# Recognition of a TfoX C-terminal Domain by a Three-Helix Minibinder

The target was the TfoX C-terminal domain-containing protein from Alienimonas, in a stretch that may be one domain of the whole protein.

Target sequence: MSDLATLPHLDETAVRLLKKAGIDSAAALREAGAADAFNAVKAHGLQPSEDLLWAIEGALTGTEPHDLSADRRNDLLHQTGELLS

Starting binder sequence: SSEEIIRRIVQEAAELIRRIPASREMRRLFYFTMAEIMSRPGNLSPELRAEIRRFLSELLEILEREGERFSPELRRAFRRVLRRLLREIERAR

Modelled complex:
């Protein structure tokens, strides 16, 4: 069992996607950051939803995903190319 | 198919970048670029293709200049993948 499952806001599906993208630990996820981790999942062809992006950011910052500010959400959408979707 | 070939190359590139000592900004740019390709591997605009081509060429130059930090096998594998991706992006229309 990886310590990813110990992070808040990451469900089993999120953990599985991150592992498939080669992010196996909380330390690796923190080093990557939410946008880079999400883009790594996309680069592996796993077709994540934006909910994964919010979940990762929430896990790293200790913030409920629905409480992320609009400015932060827009920044993350820009960094992942999701802004126009 | 051509799209399947590109997707496989992108997946391989994403696996290799994890083993390469790269700055956080370089990893961000790399993953962003790979994700863009993965979204539409057979339908990249001429402008996006040019940007991708420039980025991949720049990575190849960095790899030649600074690649002694990596194992010879990793350097060769990453070079091969980047060159192959560059050729496939040129062919995708």
């Amino acid at each position: 069992m990886s310590d990813l499952a110990t992070l808040p806001h990451l469900d089993e599906t999120a953990v599985r996607l991150l592992k498939k993208a080669g992010i196996d630990s909380a330390a690796a996820l923190r080093e990557a950051g939410a946008a880079d981790a999400f883009n790594a999942v996309k680069a592996h062809g796993l077709q994540p939803s934006e909910d994964l992006l919010w979940a990762i950011e929430g896990a790293l910052t200790g913030t409920e995903p629905h409480d992320l500010s609009a400015d932060r959400r827009n920044d993350l959408l820009h960094q992942t190319g999701e802004l126009l979707s | 198919s051509s799209e399947e070939i590109i997707r496989r190359i992108v997946q391989e590139a994403a696996e290799l970048i994890r083993r390469i000592p790269a700055s956080r900004e370089m990893r961000r740019l790399f993953y962003f670029t790979m994700a863009e390709i993965m979204s539409r591997p057979g339908n990249l605009s001429p402008e996006l293709r040019a940007e991708i081509r420039r980025f991949l060429s720049e990575l190849l130059e960095i790899l030649e200049r600074e690649g002694e930090r990596f194992s010879p096998e990793l350097r060769r594998a990453f070079r091969r993948v980047l060159r192959r991706l560059l050729r496939e992006i040129e062919r995708a229309r």

The structures and binding effects described here were all computed; none was measured.

## 1. A to L at position 35

In our computational screen, A to L at position 35 of the binder was predicted to weaken binding relative to the starting design, which therefore remained the parent. Position 35 lies on the binder's second helix, where the parent's A35 packed against N39 and K42 of the target. The mutant gave no dependable placement on the target, so its new contacts could not be read. Leucine is much bulkier than alanine, and a likely reason is that this close-packed spot had little room for the extra size.

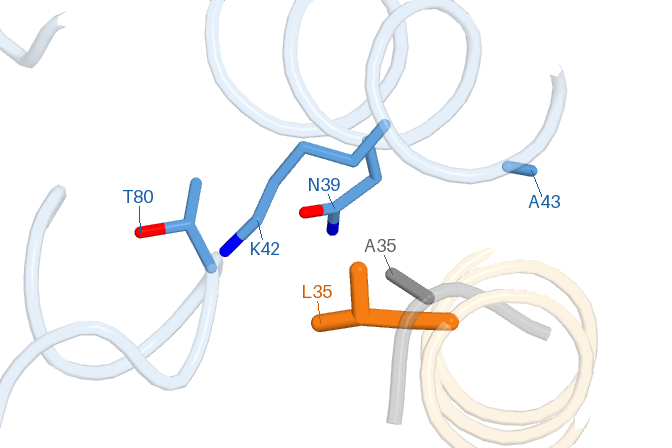
Binder mutation A to L at position 35, with the old side chain in gray, the new one in orange and target residues N39, K42, A43 and T80 in blue. Each close-up shows one of several predicted models, with close polar atoms joined by dashes; some don't hold up in repeat predictions, and the text doesn't count them.

## 2. F to R at position 32

If this binder was edited by F to R at position 32, it was predicted to bind the target far more strongly than the parent, and the mutant became the new parent. In the old parent, F32 on the second helix lay against Q79 of the target. R32 made only a light contact with N39, but the neighborhood shifted: the binder's Q11 now packed on G45, R24 on E31, and Y31 on H44 instead of N39. The target surface here is largely polar, so a charged side chain probably suited it better than an exposed aromatic ring.

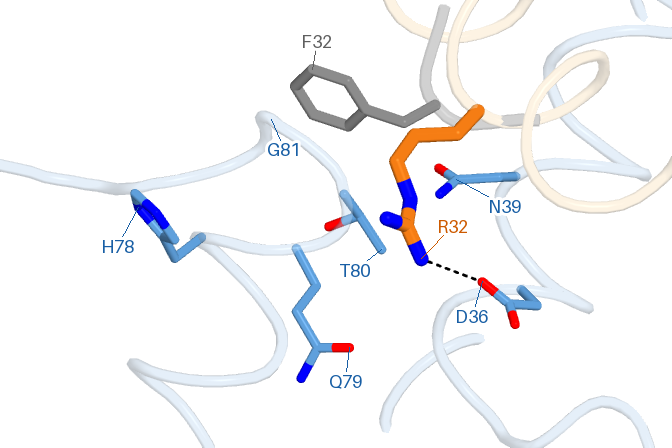
Binder mutation F to R at position 32, shown with target residues D36, N39, H78, Q79, T80 and G81.

## 3. A to G at position 35

For this binder, A to G at position 35 was predicted to hinder binding severely, and the parent was kept. A35 again packed on the target's N39 and K42 before the change. With glycine there, the modelled complex lost any reliable arrangement, leaving no new contacts to compare. Glycine has no side chain beyond a hydrogen and makes helices more flexible, so the loss may reflect both a missing methyl group and a less firmly held second helix.

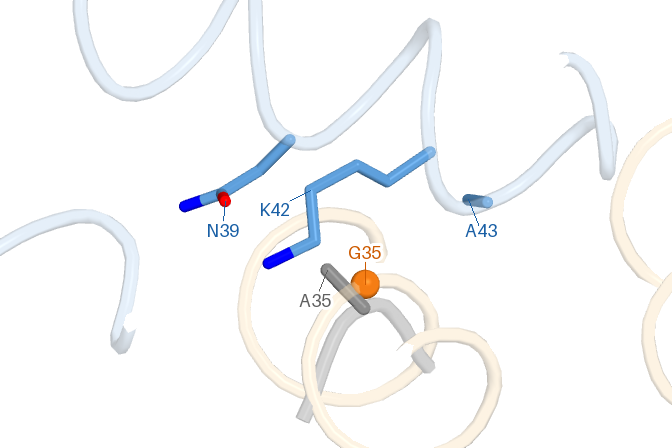
Binder mutation A to G at position 35, shown with target residues N39, K42 and A43.

## 4. M to K at position 34

With M to K at position 34, the binder was expected to bind the target far less avidly than the parent, which stayed in place. M34 sits on the second helix, and in the parent it packed against A43 of the target. The mutant could not be docked with any assurance. Methionine is nonpolar and flexible, a natural partner for an alanine; lysine carries a positive charge, and placing that charge against a small nonpolar residue was probably costly.

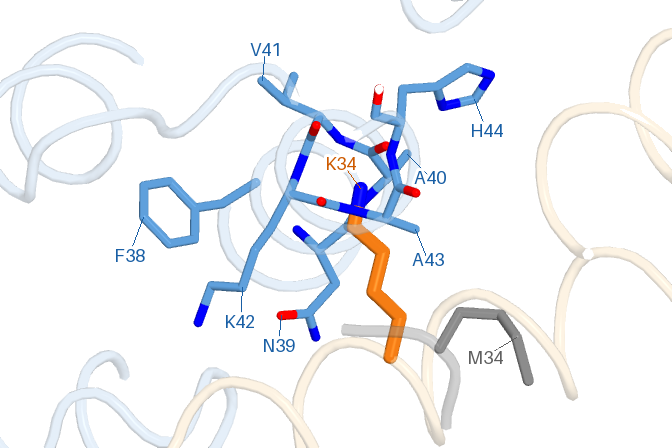
Binder mutation M to K at position 34, with the mutant laid onto the parent's pose near target residues N39, A40, K42, A43 and H44.

## 5. R to M at position 24

When the binder underwent R to M at position 24, its complex with the target was predicted to form far less readily, and the parent was retained. R24, on the second helix, had packed on the target's E31 and formed a salt bridge with it. No trustworthy pose emerged for the mutant. Methionine has a similar reach but no charge, so it could not have answered the negative charge of E31, and the loss of that pairing is the likeliest explanation.

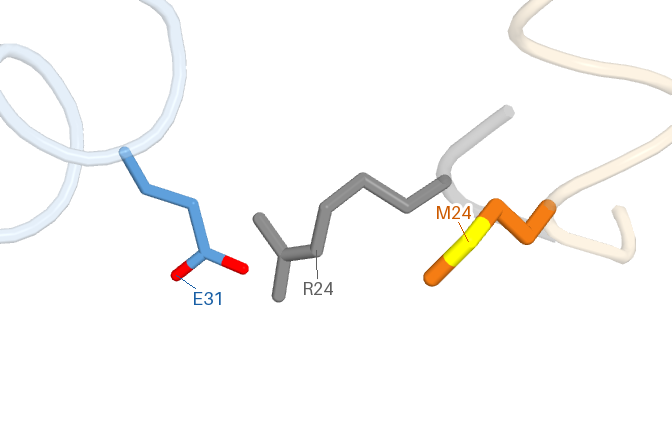
Binder mutation R to M at position 24, with the mutant laid onto the parent's pose near target residue E31.

## 6. R to Q at position 32

In our computational screen, R to Q at position 32 was predicted to weaken binding, so the parent kept its arginine. In the parent, R32 only grazed the target's N39. Q32 grazed N39 as well and added an equally light contact with Q79, so the mutant did not lack neighbors. Contact alone thus fails to account for the result. Glutamine is polar but shorter and uncharged, which suggests that arginine's positive charge, its length, or both mattered here.

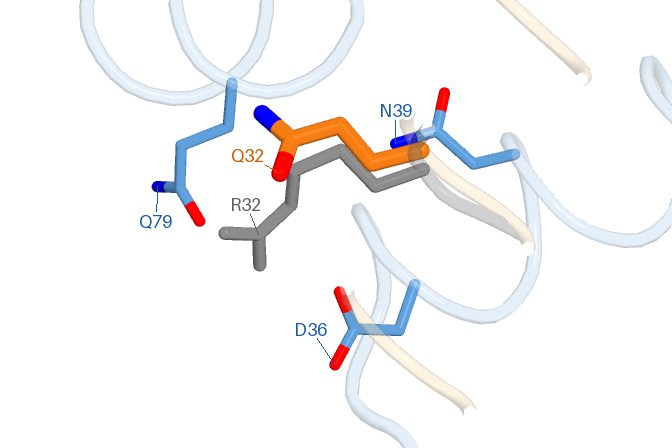
Binder mutation R to Q at position 32, shown with target residues D36, N39 and Q79.

## 7. Y to F at position 31

If this binder was edited by Y to F at position 31, it was predicted to bind the target far less strongly, and the parent was unchanged. Y31 lies on the second helix and had packed on A40 and H44 of the target. The mutant yielded no convincing complex. The two side chains differ only by tyrosine's hydroxyl group, so the ring alone was evidently not enough in the model. The parent showed no hydrogen bond from this residue to the target, however, so the listed contacts do not explain why the hydroxyl counted for so much.

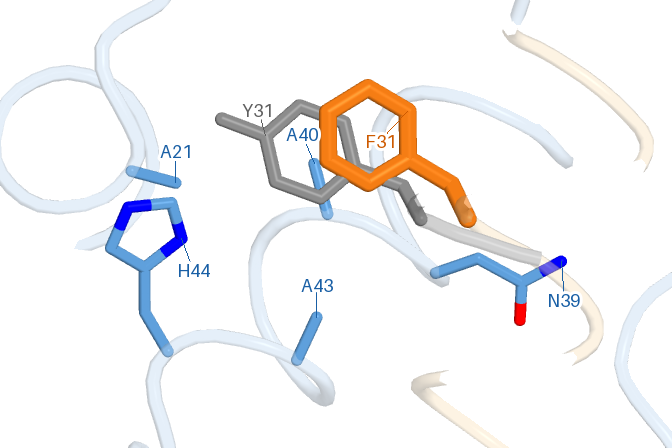
Binder mutation Y to F at position 31, shown with target residues A21, N39, A40, A43 and H44.

## 8. R to L at position 18

For this binder, R to L at position 18 was predicted to hinder binding, and the parent was carried on. R18 sits on the first helix. Its side chain had packed on the target's H44 and hydrogen-bonded to the backbone of K20. L18 still packed on H44 but could not make the hydrogen bond. Elsewhere, Y31 lost its packing on H44 and M38 its packing on G45. Leucine's nonpolar side chain kept the greasy part of the contact without the polar part, which probably explains the loss.

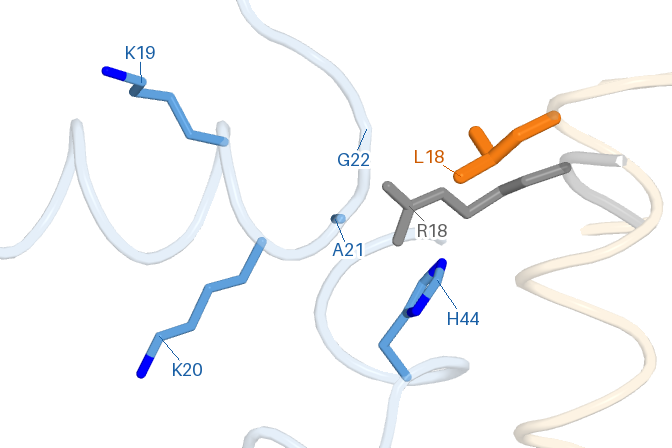
Binder mutation R to L at position 18, shown with target residues K19, K20, A21, G22 and H44.

## 9. R to M at position 32

With R to M at position 32, the binder was expected to bind the target far less avidly, so arginine remained in the parent. R32 had lightly touched the target's N39. M32 touched N39 and Q79 with the same lightness, and Y31 gained packing on N39. The mutant therefore had slightly more listed contact yet fared much worse. The inference is that an uncharged, nonpolar side chain was a poor match for these polar target residues.

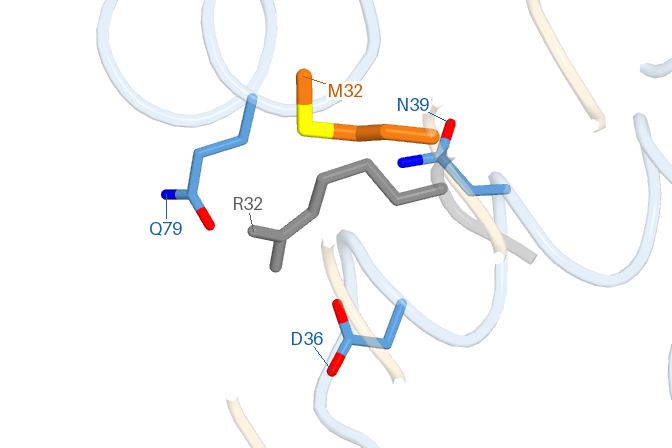
Binder mutation R to M at position 32, shown with target residues D36, N39 and Q79.

## 10. Q to V at position 11

When the binder underwent Q to V at position 11, its complex with the target was predicted to form far less readily, and the parent stood. Q11 is on the first helix and had packed against G45 of the target. The mutant had no firm placement in the model. Valine is shorter than glutamine and has no polar group, so it probably gave up both reach and compatibility with a water-exposed edge.

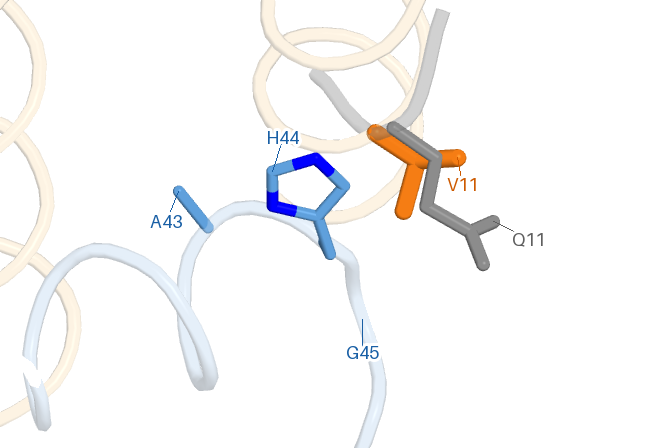
Binder mutation Q to V at position 11, with the mutant laid onto the parent's pose near target residues A43, H44 and G45.

## 11. Q to R at position 11

In our computational screen, Q to R at position 11 was predicted to leave binding about unchanged, and the parent kept its glutamine. The packing moved by one residue on the target: Q11 had rested on G45, whereas R11 rested on H44. Both side chains are long and polar, which may be why one could stand in for the other, with the added positive charge bringing no clear gain or loss.

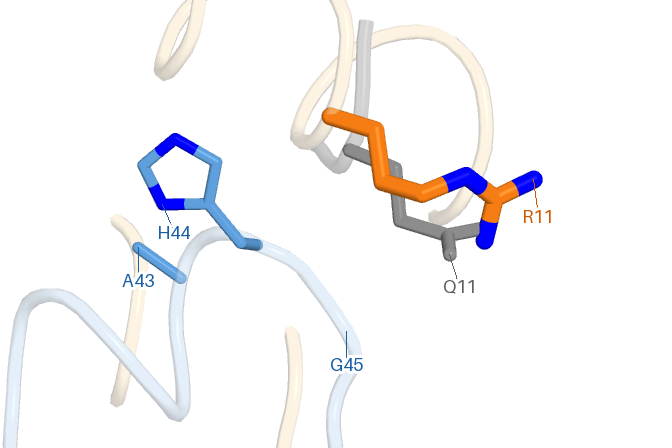
Binder mutation Q to R at position 11, shown with target residues A43, H44 and G45.

## 12. A to L at position 14

If this binder was edited by A to L at position 14, it was predicted to bind the target more strongly than the parent, and the mutant became the new parent. Position 14 lies on the first helix, and both A14 and L14 packed on the target's A43 and H44. Around it, R18 exchanged its hydrogen bond to the K20 backbone for one to H44, Y31 packed on N39, and R32 packed on T80. Q11 lost its packing on G45, and R24 its packing on E31. Leucine's larger nonpolar surface probably filled this contact better than alanine's single methyl group.

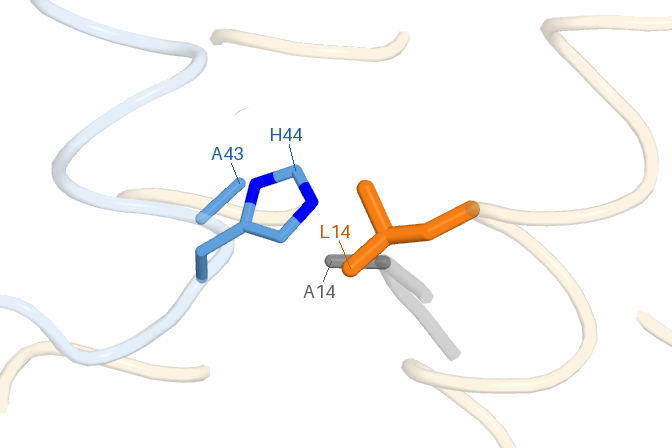
Binder mutation A to L at position 14, shown with target residues A43 and H44.

## 13. M to F at position 38

For this binder, M to F at position 38 was predicted to hinder binding severely, and the parent was retained. M38 sits on the second helix, where it had packed on A43 and G45 of the target. The mutant's pose could not be trusted. Both residues are nonpolar, so polarity was not the issue; the rigid, bulky ring of phenylalanine was probably harder to fit beside these small target residues than methionine's flexible chain.

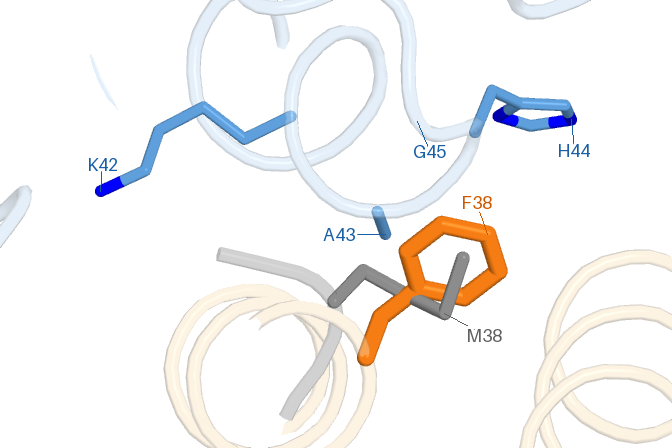
Binder mutation M to F at position 38, shown with target residues K42, A43, H44 and G45.

## 14. L to A at position 63

With L to A at position 63, the binder was expected to bind the target much as before, and the parent was not replaced. Position 63 is on the third helix. Neither L63 nor A63 had a lasting contact with the target, so shortening the side chain took nothing directly from the interface. That distance is the simplest explanation for the small effect.

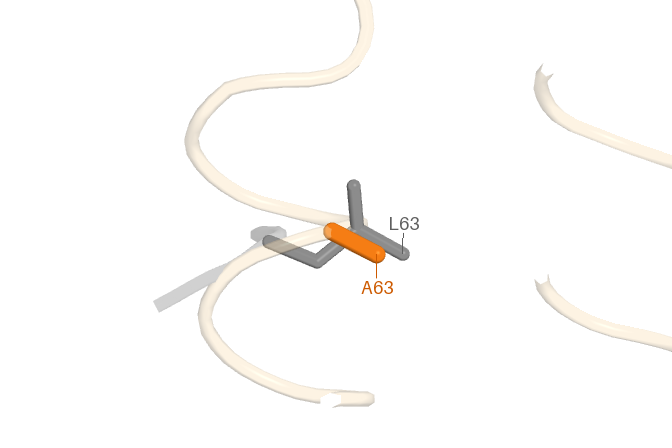
Binder mutation L to A at position 63, where no target residue lies close enough to be drawn.

## 15. L to H at position 14

When the binder underwent L to H at position 14, its complex with the target was predicted to form far less readily, so leucine stayed in the parent. L14 had packed on A43 and H44 of the target. The mutant settled into no credible complex. Histidine is polar and can carry a positive charge, and it probably made a poor substitute for a nonpolar side chain against A43.

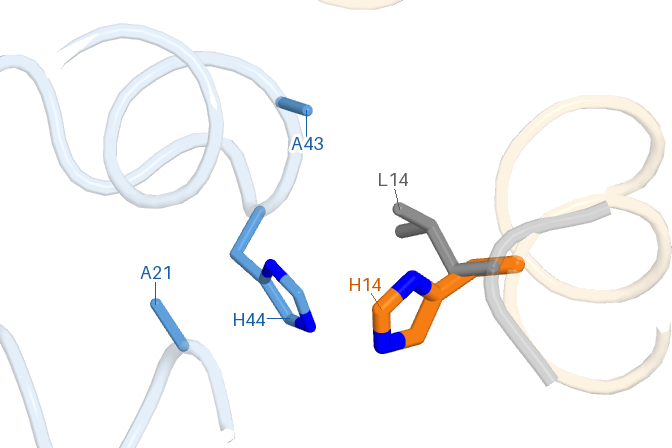
Binder mutation L to H at position 14, shown with target residues A21, A43 and H44.

## 16. R to V at position 40

In our computational screen, R to V at position 40 was predicted to weaken binding, and the parent was kept. Position 40 lies in the loop after the second helix, where R40 had brushed against S85 of the target. V40 had no steady contact with the target, and R24 lost its hydrogen bond to the backbone of E31. Valine is short and nonpolar, so it probably could not replace the reach of arginine, though the original contact was itself slight.

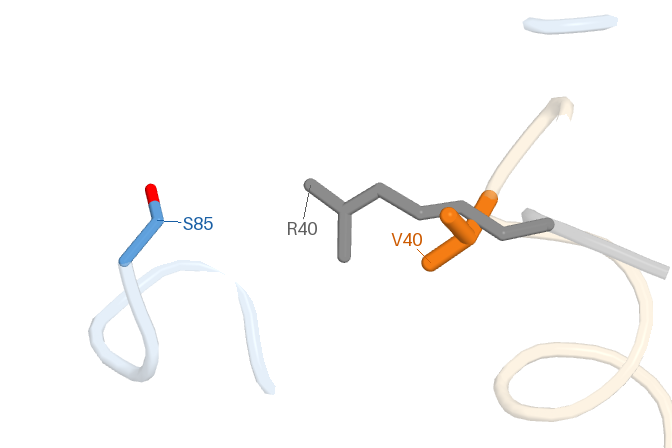
Binder mutation R to V at position 40, shown with target residue S85.

## 17. A to G at position 35

If this binder was edited by A to G at position 35, now with leucine at position 14, it was predicted to bind the target more strongly than the parent, and the mutant became the new parent. A35 had packed on the target's N39 and K42; G35 only skimmed N39, K42 and A43. Meanwhile, the backbone of M38 gained a hydrogen bond to Q47. The same mutation had been predicted to be very harmful when position 14 held alanine. Perhaps the larger leucine made the smaller residue acceptable, but the contacts do not prove that link.

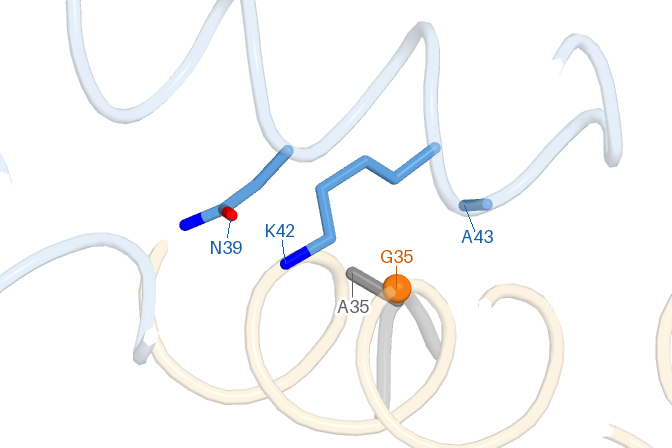
Binder mutation A to G at position 35 in the parent carrying L14, shown with target residues N39, K42 and A43.

## 18. V to M at position 10

For this binder, V to M at position 10 was predicted to hinder binding severely, and the parent stayed. V10, on the first helix, had made a marginal contact with A43 of the target, and M10 made the same marginal contact. The contacts therefore do not explain the size of the drop. Methionine is longer than valine, and crowding is possible, but that remains a guess.

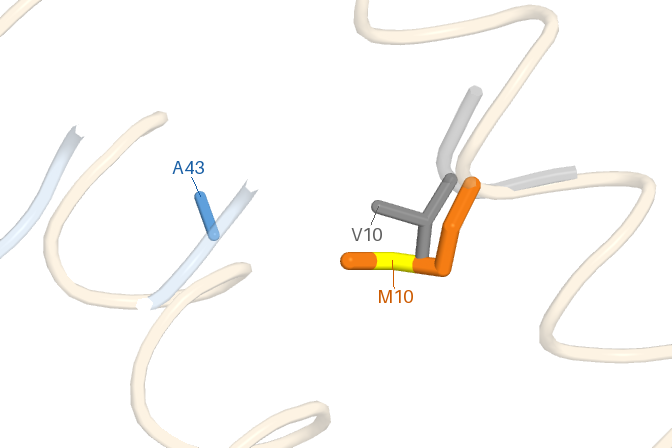
Binder mutation V to M at position 10, shown with target residue A43.

## 19. L to M at position 14

With L to M at position 14, the binder was expected to bind the target far less avidly, and the parent kept its leucine. L14 and M14 both packed on the target's A43 and H44, and both are nonpolar. The one listed loss was the hydrogen bond from the M38 backbone to Q47. That may have contributed, but it hardly seems enough to account for so large a drop.

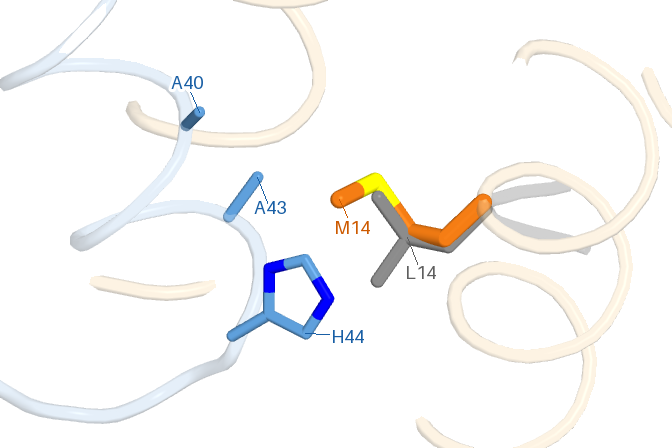
Binder mutation L to M at position 14, shown with target residues A40, A43 and H44.

## The best design

The overall best was the mutant from the seventeenth trial, which carried L14, R32 and G35. It was predicted to bind far better than the starting design, through a confidently modelled interface.

Best binder sequence: SSEEIIRRIVQEALELIRRIPASREMRRLFYRTMGEIMSRPGNLSPELRAEIRRFLSELLEILEREGERFSPELRRAFRRVLRRLLREIERAR

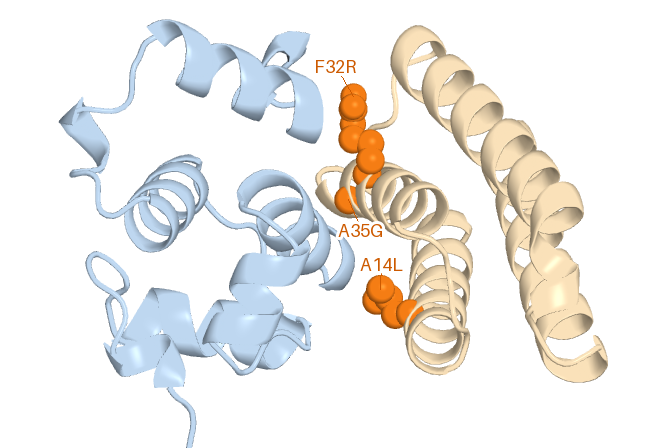
The whole complex, with the target in pale blue, the binder in pale orange and the side chains that differ from the start as orange spheres.

## What this target wants from a binder

The predictions favor a binder that lays two helices against the target's N39 to G45 stretch and places arginines around its edges.

At the center, the small target residue A43 favors nonpolar side chains of the right shape. On the first helix, position 14 did best with leucine; alanine was weaker, and histidine and methionine were much worse, although methionine kept the same contacts. On the second helix, M34 and M38 both packed on A43. Lysine at 34 and phenylalanine at 38 were predicted to be very harmful, which argues against charge at the first and a bulky ring at the second. Y31 should stay tyrosine, even though the reason its hydroxyl matters is unclear.

At the edges, the target's acidic residues call for positive charge. R24 met E31, and methionine there was predicted to cost a great deal. R28 formed a salt bridge with D36 and was never varied, so its importance is only inferred. Position 32 favored arginine over phenylalanine, glutamine and methionine; in the best design it hydrogen-bonded to the backbone of H78 and packed on T80. R18 was better than leucine, and in the best design it hydrogen-bonded to H44. R40 was better than valine, despite its faint contact. Position 11 accepted glutamine or arginine but not valine.

Position 35 needs a small residue, but which one depends on its surroundings. Leucine was worse in the starting design, while glycine was very harmful with A14 and helpful with L14. Position 10 favored valine over methionine for reasons the contacts do not show. Position 63, away from the target, tolerated alanine and offers little direct leverage on binding.